Target, 4a-hydroxytetrahydrobiopterin dehydratase from Rhodobacterales: MSVTAATPSDWKTVGKTASITRRFEFPDYARTSAFLDRVNALSEETGLFPDLGFAATYVNVTIPDDPERDQFALRINEAYAEGAE

Starting binder, a nanobody of 118 residues: QVQLQESGGGLVQAGGSLRLSCAASGYTESIRVMGWYRQAPGKEREFVAAIDSGGKPSYADSVKGRFTISRDNAKNTVYLQMNSLKPEDTAVYYCAAHAYGRFIEMYWGQGTQVTVSS

In silico complex, binder last:
């Protein structure tokens, strides 16, 4: 039996698809790129691959419906907070 | 996949200018950001400038006001105009591209040497 974490409040549900999304902003591309590297590492570890829309100073992360969706979102939030410093 | 070819490096006196070019080929429609990194002897590779497909640039603080990145979408080419060059700008400059995909892939060129003499 697993306990499903609640969806972090800073993520939004995408219509009725059970996907969740969040936009992450960065002051420059170096930080955007470092965040993308950390997301790649999480995907390698977990086998869960979000949709990543990105540009020079932002990343839009969309996580599909998955038993680990909400935990993955929390880990993405942590990766973002880590890069802010 | 994606291949990147730099050109335009060389030797220049301090206060001078150089213009670097990087042409992308292969599956270029997946590229979201192109830019430049540099690596001086004994130092870590560091970000210099990038431009996304919408034309928004980003610069490292050390080059703001001196370097300008631009993009020719029709040629899949980015340019780095480097003005007011300093000896501290001496490095190998690498073109880089970030492409959309299952993994976010970073592609690198072979590098071009820029040497600024005092």
């Amino acid at each position: 039996m697993s306990v499903t974490a609640a969806t972090p409040s800073d993520w939004k549900t995408v219509g009725k698809t059970a996907s969740i999304t969040r936009r992450f902003e960065f002051p420059d591309y170096a930080r955007t790129s470092a965040f993308l590297d950390r997301v790649n590492a999480l995907s390698e570890e977990t086998g869960l691959f979000p949709d990543l829309g990105f540009a020079a100073t932002y990343v839009n992360v969309t996580i599909p419906d998955d038993p680990e969706r909400d935990q993955f979102a929390l880990r993405i939030n942590e990766a973002y907070a880590e890069g802010a410093e | 996949q994606v291949q990147l070819q730099e050109s335009g490096g060389g030797l220049v006196q301090a206060g001078g200018s150089l213009r670097l070019s990087c042409a992308a080929s292969g599956y270029t429609e997946s590229i979201r950001v192109m830019g430049w990194y540099r690596q001086a002897p004994g130092k870590e590779r560091e970000f210099v400038a990038a431009i996304d497909s919408g034309g928004k640039p980003s610069y490292a603080d050390s080059v703001k006001g001196r370097f300008t990145i631009s993009r020719d979408n029709a040629k899949n080419t980015v340019y780095l105009q480097m003005n007011s060059l300093k000896p501290e700008d001496t490095a190998v400059y690498y073109c880089a591209a970030h492409a959309y995909g299952r993994f976010i892939e970073m592609y690198w060129g072979q590098g071009t040497q820029v040497t600024v003499s005092s």

The site on the target comprised helical residues Tyr29, Ser33, Leu36, Asn40, Ser43 and Glu44, strand residues Leu52 and Phe54, and loop residues Asp28, Phe49, Ala55, Ala56 and Thr57. The nanobody met it with all three CDR loops and one framework residue. Numbering is sequential along each chain and follows no antibody scheme.

All structures and binding effects described here were computed, not measured. Each variant was built on the current lead, initially the starting binder, and compared with it.

## Variant 1: positions 52 and 58

The modeled complex suggested that mutating aspartate 52 and serine 58 to methionine loosened binding. Both CDR2 residues had hydrogen-bonded to the target's backbone, Asp52 at Ala56 and Ser58 at Tyr29. No reliable pose emerged, but methionine is a poor hydrogen-bond partner and probably could not replace either.

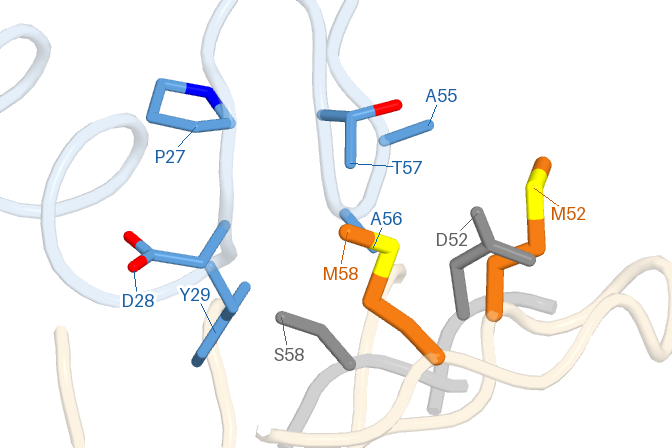
Binder aspartate 52 and serine 58 to methionine near target Tyr29, Ala55 and Ala56, with old side chains gray, new ones orange and target residues blue. These views use one predicted model apiece and draw its polar contacts as dashes; the description keeps to bonds found in a majority of the models.

## Variant 2: positions 32 and 98

Arginine 32 to glutamine with histidine 98 to methionine was predicted to be very unfavorable for binding. In CDR1, Arg32 had rested on the target's Phe54. In CDR3, His98 had hydrogen-bonded to the target's Tyr29 and packed against Tyr29, Ser33 and Phe54. The variant could not be placed with confidence, possibly because that bond was removed.

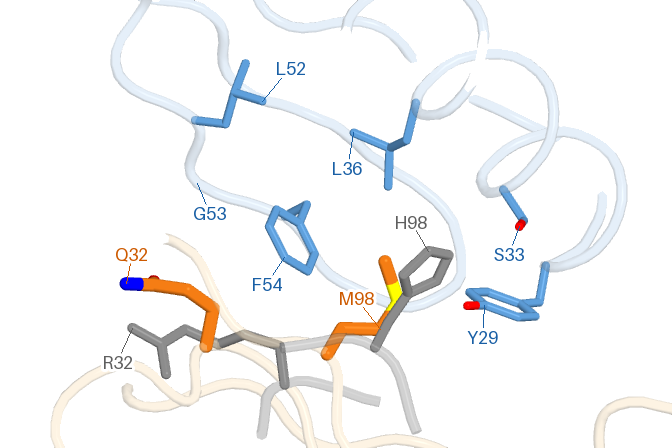
Binder arginine 32 to glutamine and histidine 98 to methionine, near target Tyr29, Ser33 and Phe54.

## Variant 3: positions 98 and 103

From what the model said, histidine 98 to isoleucine with phenylalanine 103 to asparagine likely diminished binding greatly. Phe103, in CDR3, had lain against the target's Asn40, Glu44 and Phe49. The new pose was uncertain, and losing either the polar ring at 98 or the broad aromatic face at 103 could have been responsible.

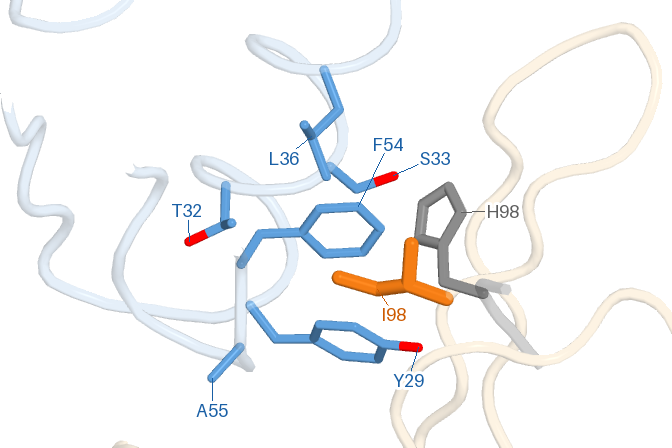
Binder histidine 98 to isoleucine, near target Tyr29, Ser33 and Phe54.

## Variant 4: position 32

According to the structural model, arginine 32 to glutamine left binding essentially unaffected. Glutamine packed against the target's Phe54 as arginine had, and the binder's Tyr100 also reached that ring. The positive charge seemed dispensable, which pointed to Met98 as the problem in variant 2. The starting binder remained the current lead.

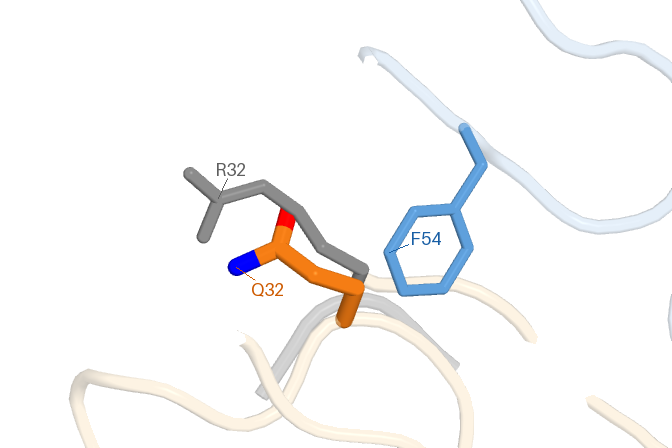
Binder arginine 32 to glutamine, beside target Phe54.

## Variant 5: positions 52 and 100

The modeled complex suggested that aspartate 52 to tryptophan with tyrosine 100 to phenylalanine loosened binding sharply. Tyr100, in CDR3, had hydrogen-bonded to the target's Asp51 and packed against Leu52. No dependable pose was found. Tryptophan may have been too bulky where Asp52 had fitted against the target's Ala55 and Ala56, though the two mutations were not separated.

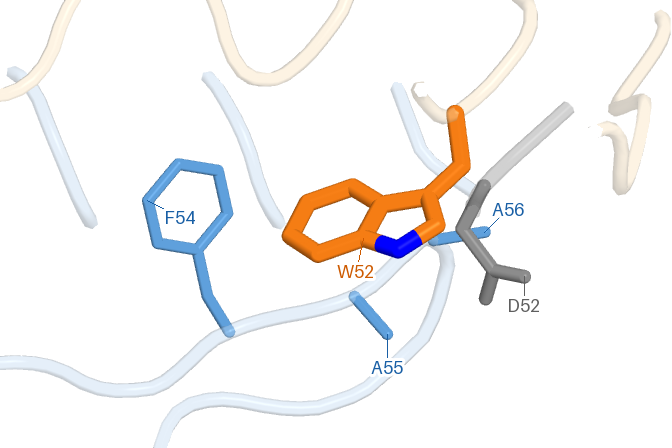
Binder aspartate 52 to tryptophan, near target Phe54, Ala55 and Ala56.

## Variant 6: position 98

Histidine 98 to tyrosine was computed to be unfavorable for binding, and the binder's placement became uncertain. Tyrosine is also aromatic and can hydrogen-bond, but it is longer. It probably did not fit the space among the target's Tyr29, Ser33 and Phe54.

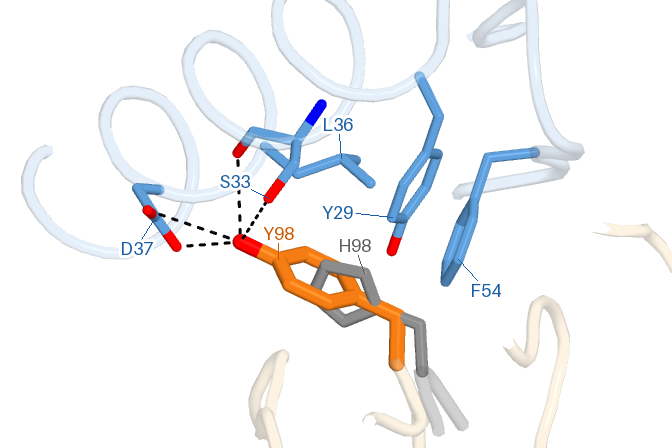
Binder histidine 98 to tyrosine, near target Tyr29, Ser33 and Phe54.

## Variant 7: position 50

From what the model said, alanine 50 to leucine likely diminished binding. This CDR2 alanine had packed directly against the target's Tyr29. With no trustworthy pose to inspect, the simplest inference was that leucine crowded the tyrosine ring.

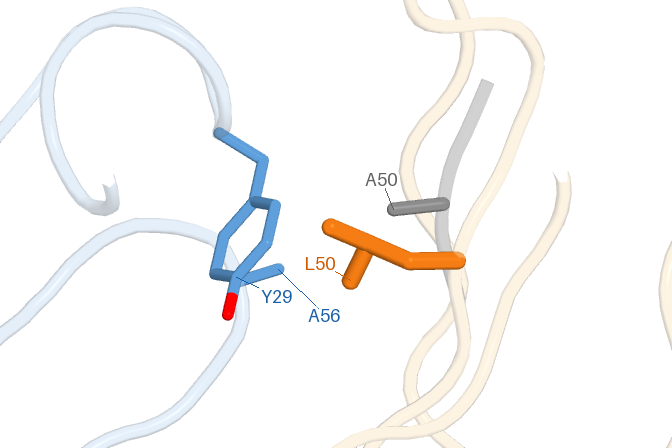
Binder alanine 50 to leucine, near target Tyr29 and Ala56.

## Variant 8: positions 52 and 100

According to the structural model, aspartate 52 to glutamate with tyrosine 100 to phenylalanine decreased binding. The pose was unresolved. Glutamate kept the charge, but its extra carbon may have spoiled the bond to the target's Ala56 backbone. The loss was milder than in variant 5, which also carried Phe100, so glutamate appeared less disruptive than tryptophan.

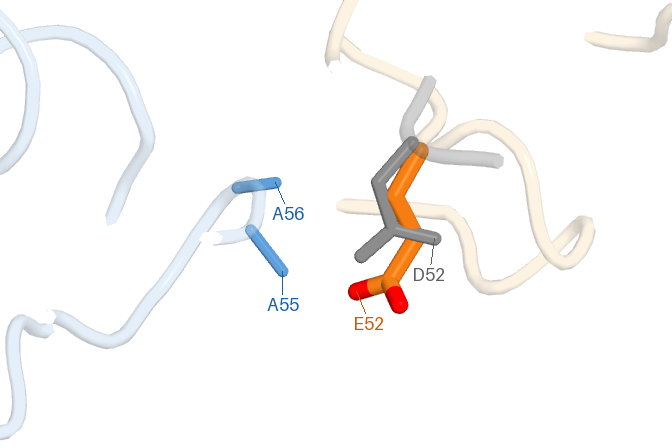
Binder aspartate 52 to glutamate, near target Ala55 and Ala56.

## Variant 9: positions 32 and 100

The modeled complex suggested that arginine 32 to glutamine with tyrosine 100 to leucine tightened binding greatly. Gln32 stayed on the target's Phe54. Leu100 gave up the hydrogen bond to the target's Asp51 and packed against both Leu52 and Phe54, while the binder's framework Phe47 lost contact with the target's Ala30.

Since Gln32 alone had been neutral, leucine probably drove the gain, perhaps by fitting this hydrophobic strand surface more snugly. The variant became the current lead, with both mutations carried forward.

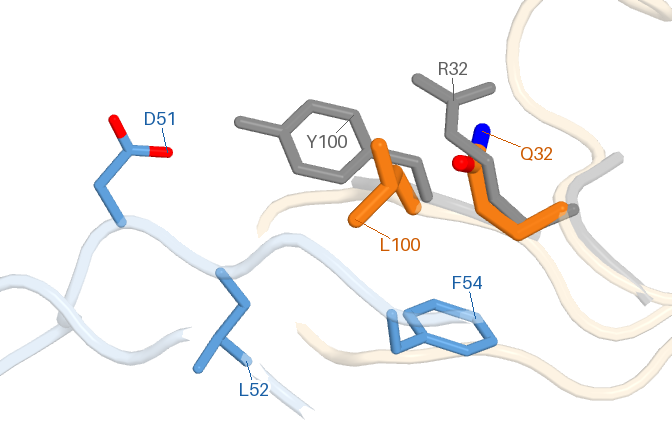
Binder tyrosine 100 to leucine and arginine 32 to glutamine, near target Asp51, Leu52 and Phe54.

## Variant 10: positions 98 and 103

Histidine 98 to serine with phenylalanine 103 to glycine was predicted to be unfavorable for binding. Ser98 kept a hydrogen bond to the target's Tyr29 and contact with Phe54, but no longer packed against Tyr29 or Ser33. Phe103 had covered the target's Asn40, Ser43, Glu44 and Phe49 in the current lead, whereas glycine only grazed Asn40 and Phe49. Lost packing at either position could explain the decline.

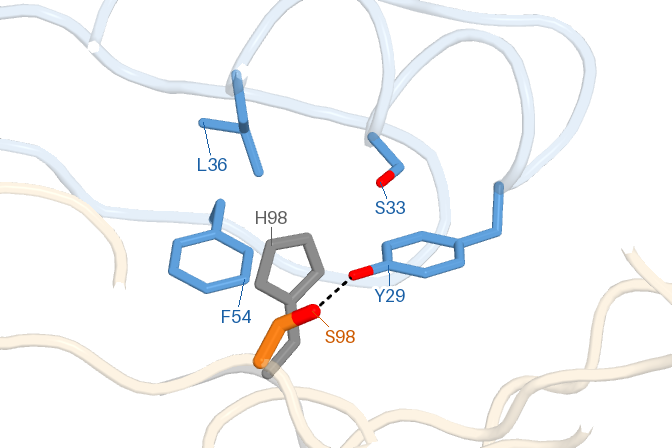
Binder histidine 98 to serine, near target Tyr29, Ser33 and Phe54.

## Variant 11: positions 53 and 104

From what the model said, serine 53 to threonine with isoleucine 104 to valine likely enhanced binding. Neither residue at CDR2 position 53 made lasting contact with the target. In CDR3, Val104 kept isoleucine's packing against the target's Leu36 and Phe54 and its backbone hydrogen bond to Asn40, but lost contact with Leu52. These contacts did not explain the gain, and neither mutation was tested alone. Both were kept in the new current lead.

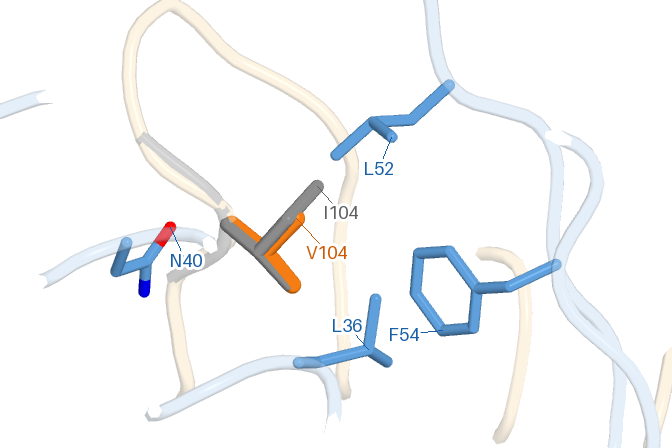
Binder isoleucine 104 to valine, near target Leu36, Asn40, Leu52 and Phe54.

## Variant 12: position 58

According to the structural model, serine 58 to aspartate increased binding. Like serine, aspartate packed against the target's Tyr29 and hydrogen-bonded to its backbone. The binder's Lys56 lost packing against the target's Thr57 but kept its hydrogen bond there. No new contact accounted for the gain, although a carboxylate may be a better partner for a backbone amide at the start of a helix. This variant became the current lead.

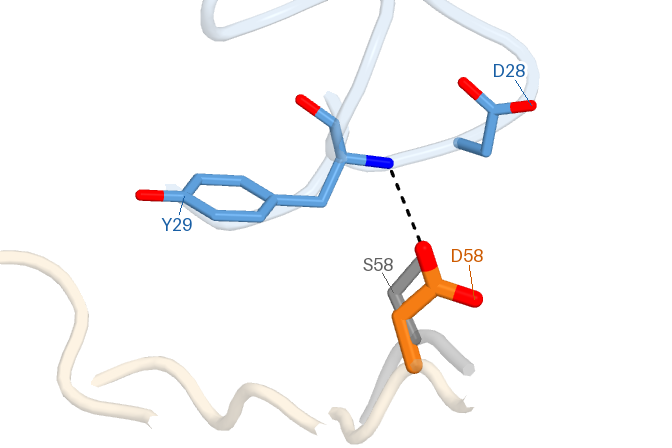
Binder serine 58 to aspartate, beside target Asp28 and Tyr29.

## Variant 13: positions 50 and 104

The modeled complex suggested that alanine 50 to leucine with valine 104 to tyrosine loosened binding severely. No convincing pose remained. Leu50 had already been unfavorable alone, and tyrosine may have added crowding where valine had met the target's Leu36 and Phe54.

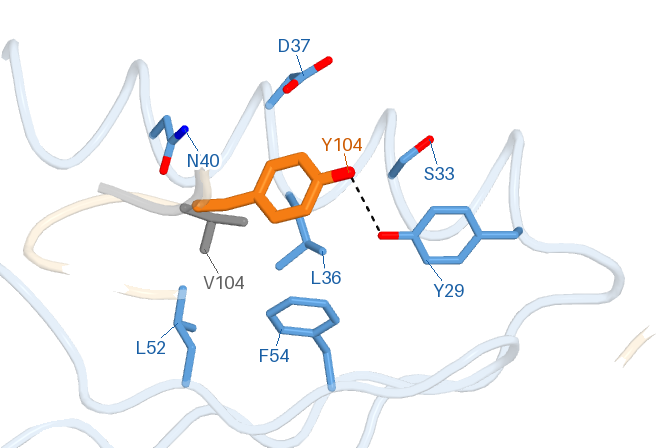
Binder valine 104 to tyrosine, near target Leu36, Asn40 and Phe54.

## Variant 14: positions 58 and 103

Aspartate 58 to phenylalanine with phenylalanine 103 to valine was computed to be highly unfavorable for binding. Phe58 left the target's Tyr29 and lay against Ala56 and Thr57, and the binder's Asp52 and Lys56 lost their hydrogen bonds to those two residues. Val103 reached the target's Asn40 and Phe49 but not Ser43 or Glu44. Both the disrupted CDR2 bonds and the reduced coverage probably mattered.

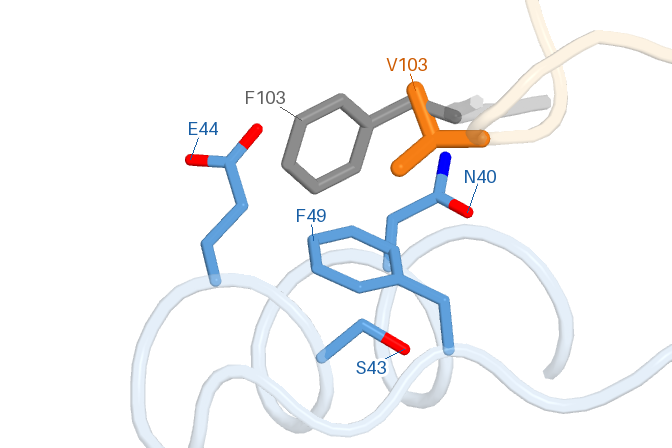
Binder phenylalanine 103 to valine, near target Asn40, Ser43, Glu44 and Phe49.

## Variant 15: positions 29 and 98

From what the model said, glutamate 29 to serine with histidine 98 to methionine likely diminished binding greatly. The binder's Glu29, in CDR1, had made no persistent contact with the target. As in variant 2, the pose was unreliable, making the shared Met98 the likelier cause.

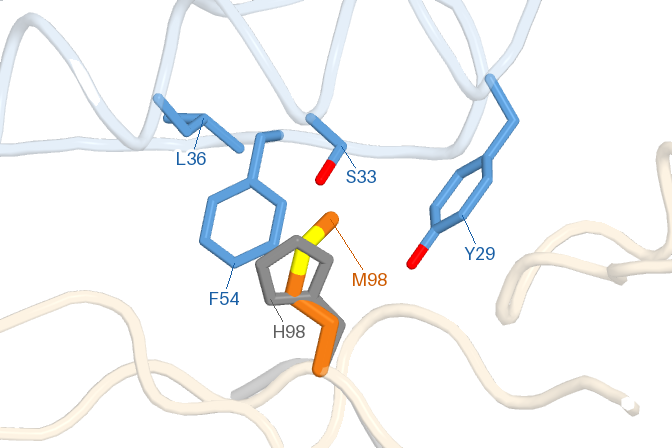
Binder histidine 98 to methionine, near target Tyr29, Ser33 and Phe54.

## Variant 16: positions 58 and 103

According to the structural model, aspartate 58 to lysine with phenylalanine 103 to leucine decreased binding steeply. Leu103 retained the target's Asn40, Glu44 and Phe49, losing only Ser43. Lys58 moved from the target's Tyr29 to Thr57, and the binder's Asp52 and Lys56 again lost their hydrogen bonds. New packing by the binder's Val33, Tyr37 and Phe47 did not compensate. The resemblance to variant 14 suggested that a large residue at 58 displaced CDR2.

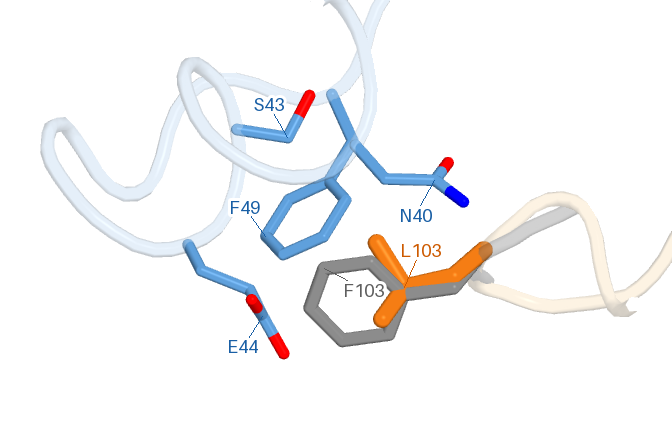
Binder phenylalanine 103 to leucine, near target Asn40, Ser43, Glu44 and Phe49.

## Variant 17: positions 98 and 100

The modeled complex suggested that histidine 98 to leucine with leucine 100 to tryptophan loosened binding substantially. Leu98 still packed against the target's Tyr29 and Phe54, but lost the hydrogen bond and the contact with Ser33. Trp100 touched the target's Phe54 but not Leu52, so extra bulk brought no extra coverage. Either mutation could have caused the loss.

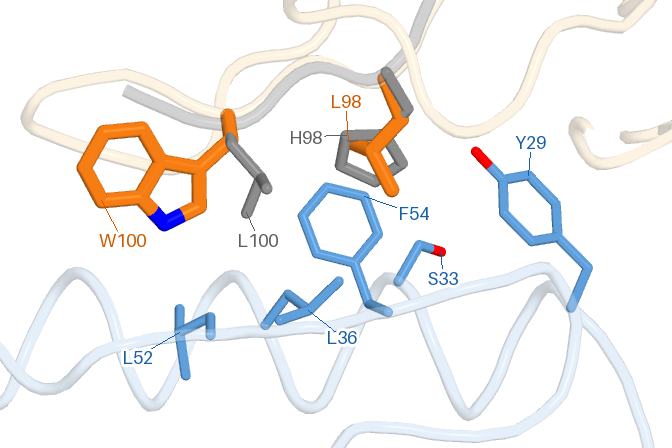
Binder histidine 98 to leucine and leucine 100 to tryptophan, near target Tyr29, Ser33, Leu52 and Phe54.

## Variant 18: positions 56 and 104

Lysine 56 to histidine with valine 104 to phenylalanine was predicted to be strongly unfavorable for binding. His56 lost lysine's hydrogen bond to the target's Thr57 and only brushed Ala56. Phe104 kept valine's contacts and added the target's Ser33, but the binder's His98 lost Ser33 and its Phe103 lost Ser43. The larger ring may have displaced its neighbors, though the missing lysine bond could also have contributed.

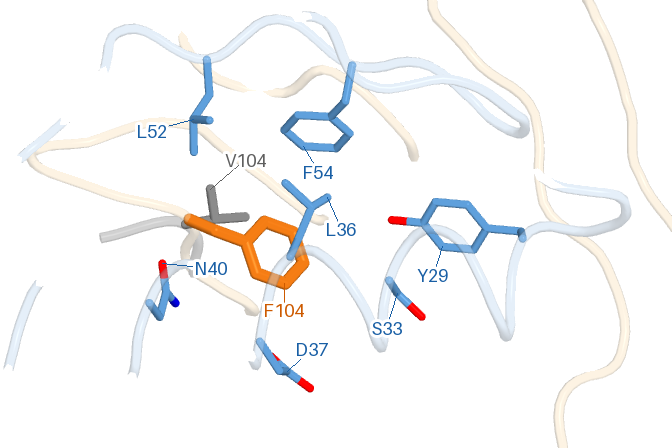
Binder valine 104 to phenylalanine, near target Ser33, Leu36, Asn40 and Phe54.

## The final design and what the target favors

Variant 12 was the best design overall: QVQLQESGGGLVQAGGSLRLSCAASGYTESIQVMGWYRQAPGKEREFVAAIDTGGKPDYADSVKGRFTISRDNAKNTVYLQMNSLKPEDTAVYYCAAHALGRFVEMYWGQGTQVTVSS

It carried arginine 32 to glutamine, serine 53 to threonine, serine 58 to aspartate, tyrosine 100 to leucine and isoleucine 104 to valine. Its interface was modeled with confidence, and its predicted binding was far better than that of the starting binder.

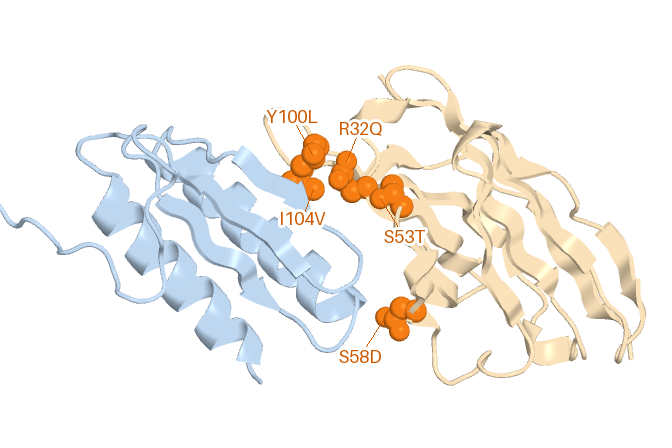
The whole final complex, with the target pale blue, the binder pale orange and side chains that differ from the start as orange spheres.

The predictions favored a close fit around the target's Tyr29 and Phe54. Binder His98 bridged the two, and every variant replacing it fared worse. Around Tyr29, they favored a small residue at binder position 50 and a short hydrogen-bonding one at 58, with aspartate ahead of serine. On the hydrophobic surface of the target's Leu36, Leu52 and Phe54, the best designs had compact aliphatic side chains, leucine at binder position 100 and valine at 104. Position 32 accepted arginine or glutamine.

Paired mutations gave less certain support for keeping binder Asp52 and Lys56 bonded to the target's Ala56 and Thr57, and the Phe103 ring across the target's Asn40, Ser43, Glu44 and Phe49. The changes to avoid, by these predictions, were replacing His98, adding bulk at 50, 52, 58 or 104, and shrinking Phe103.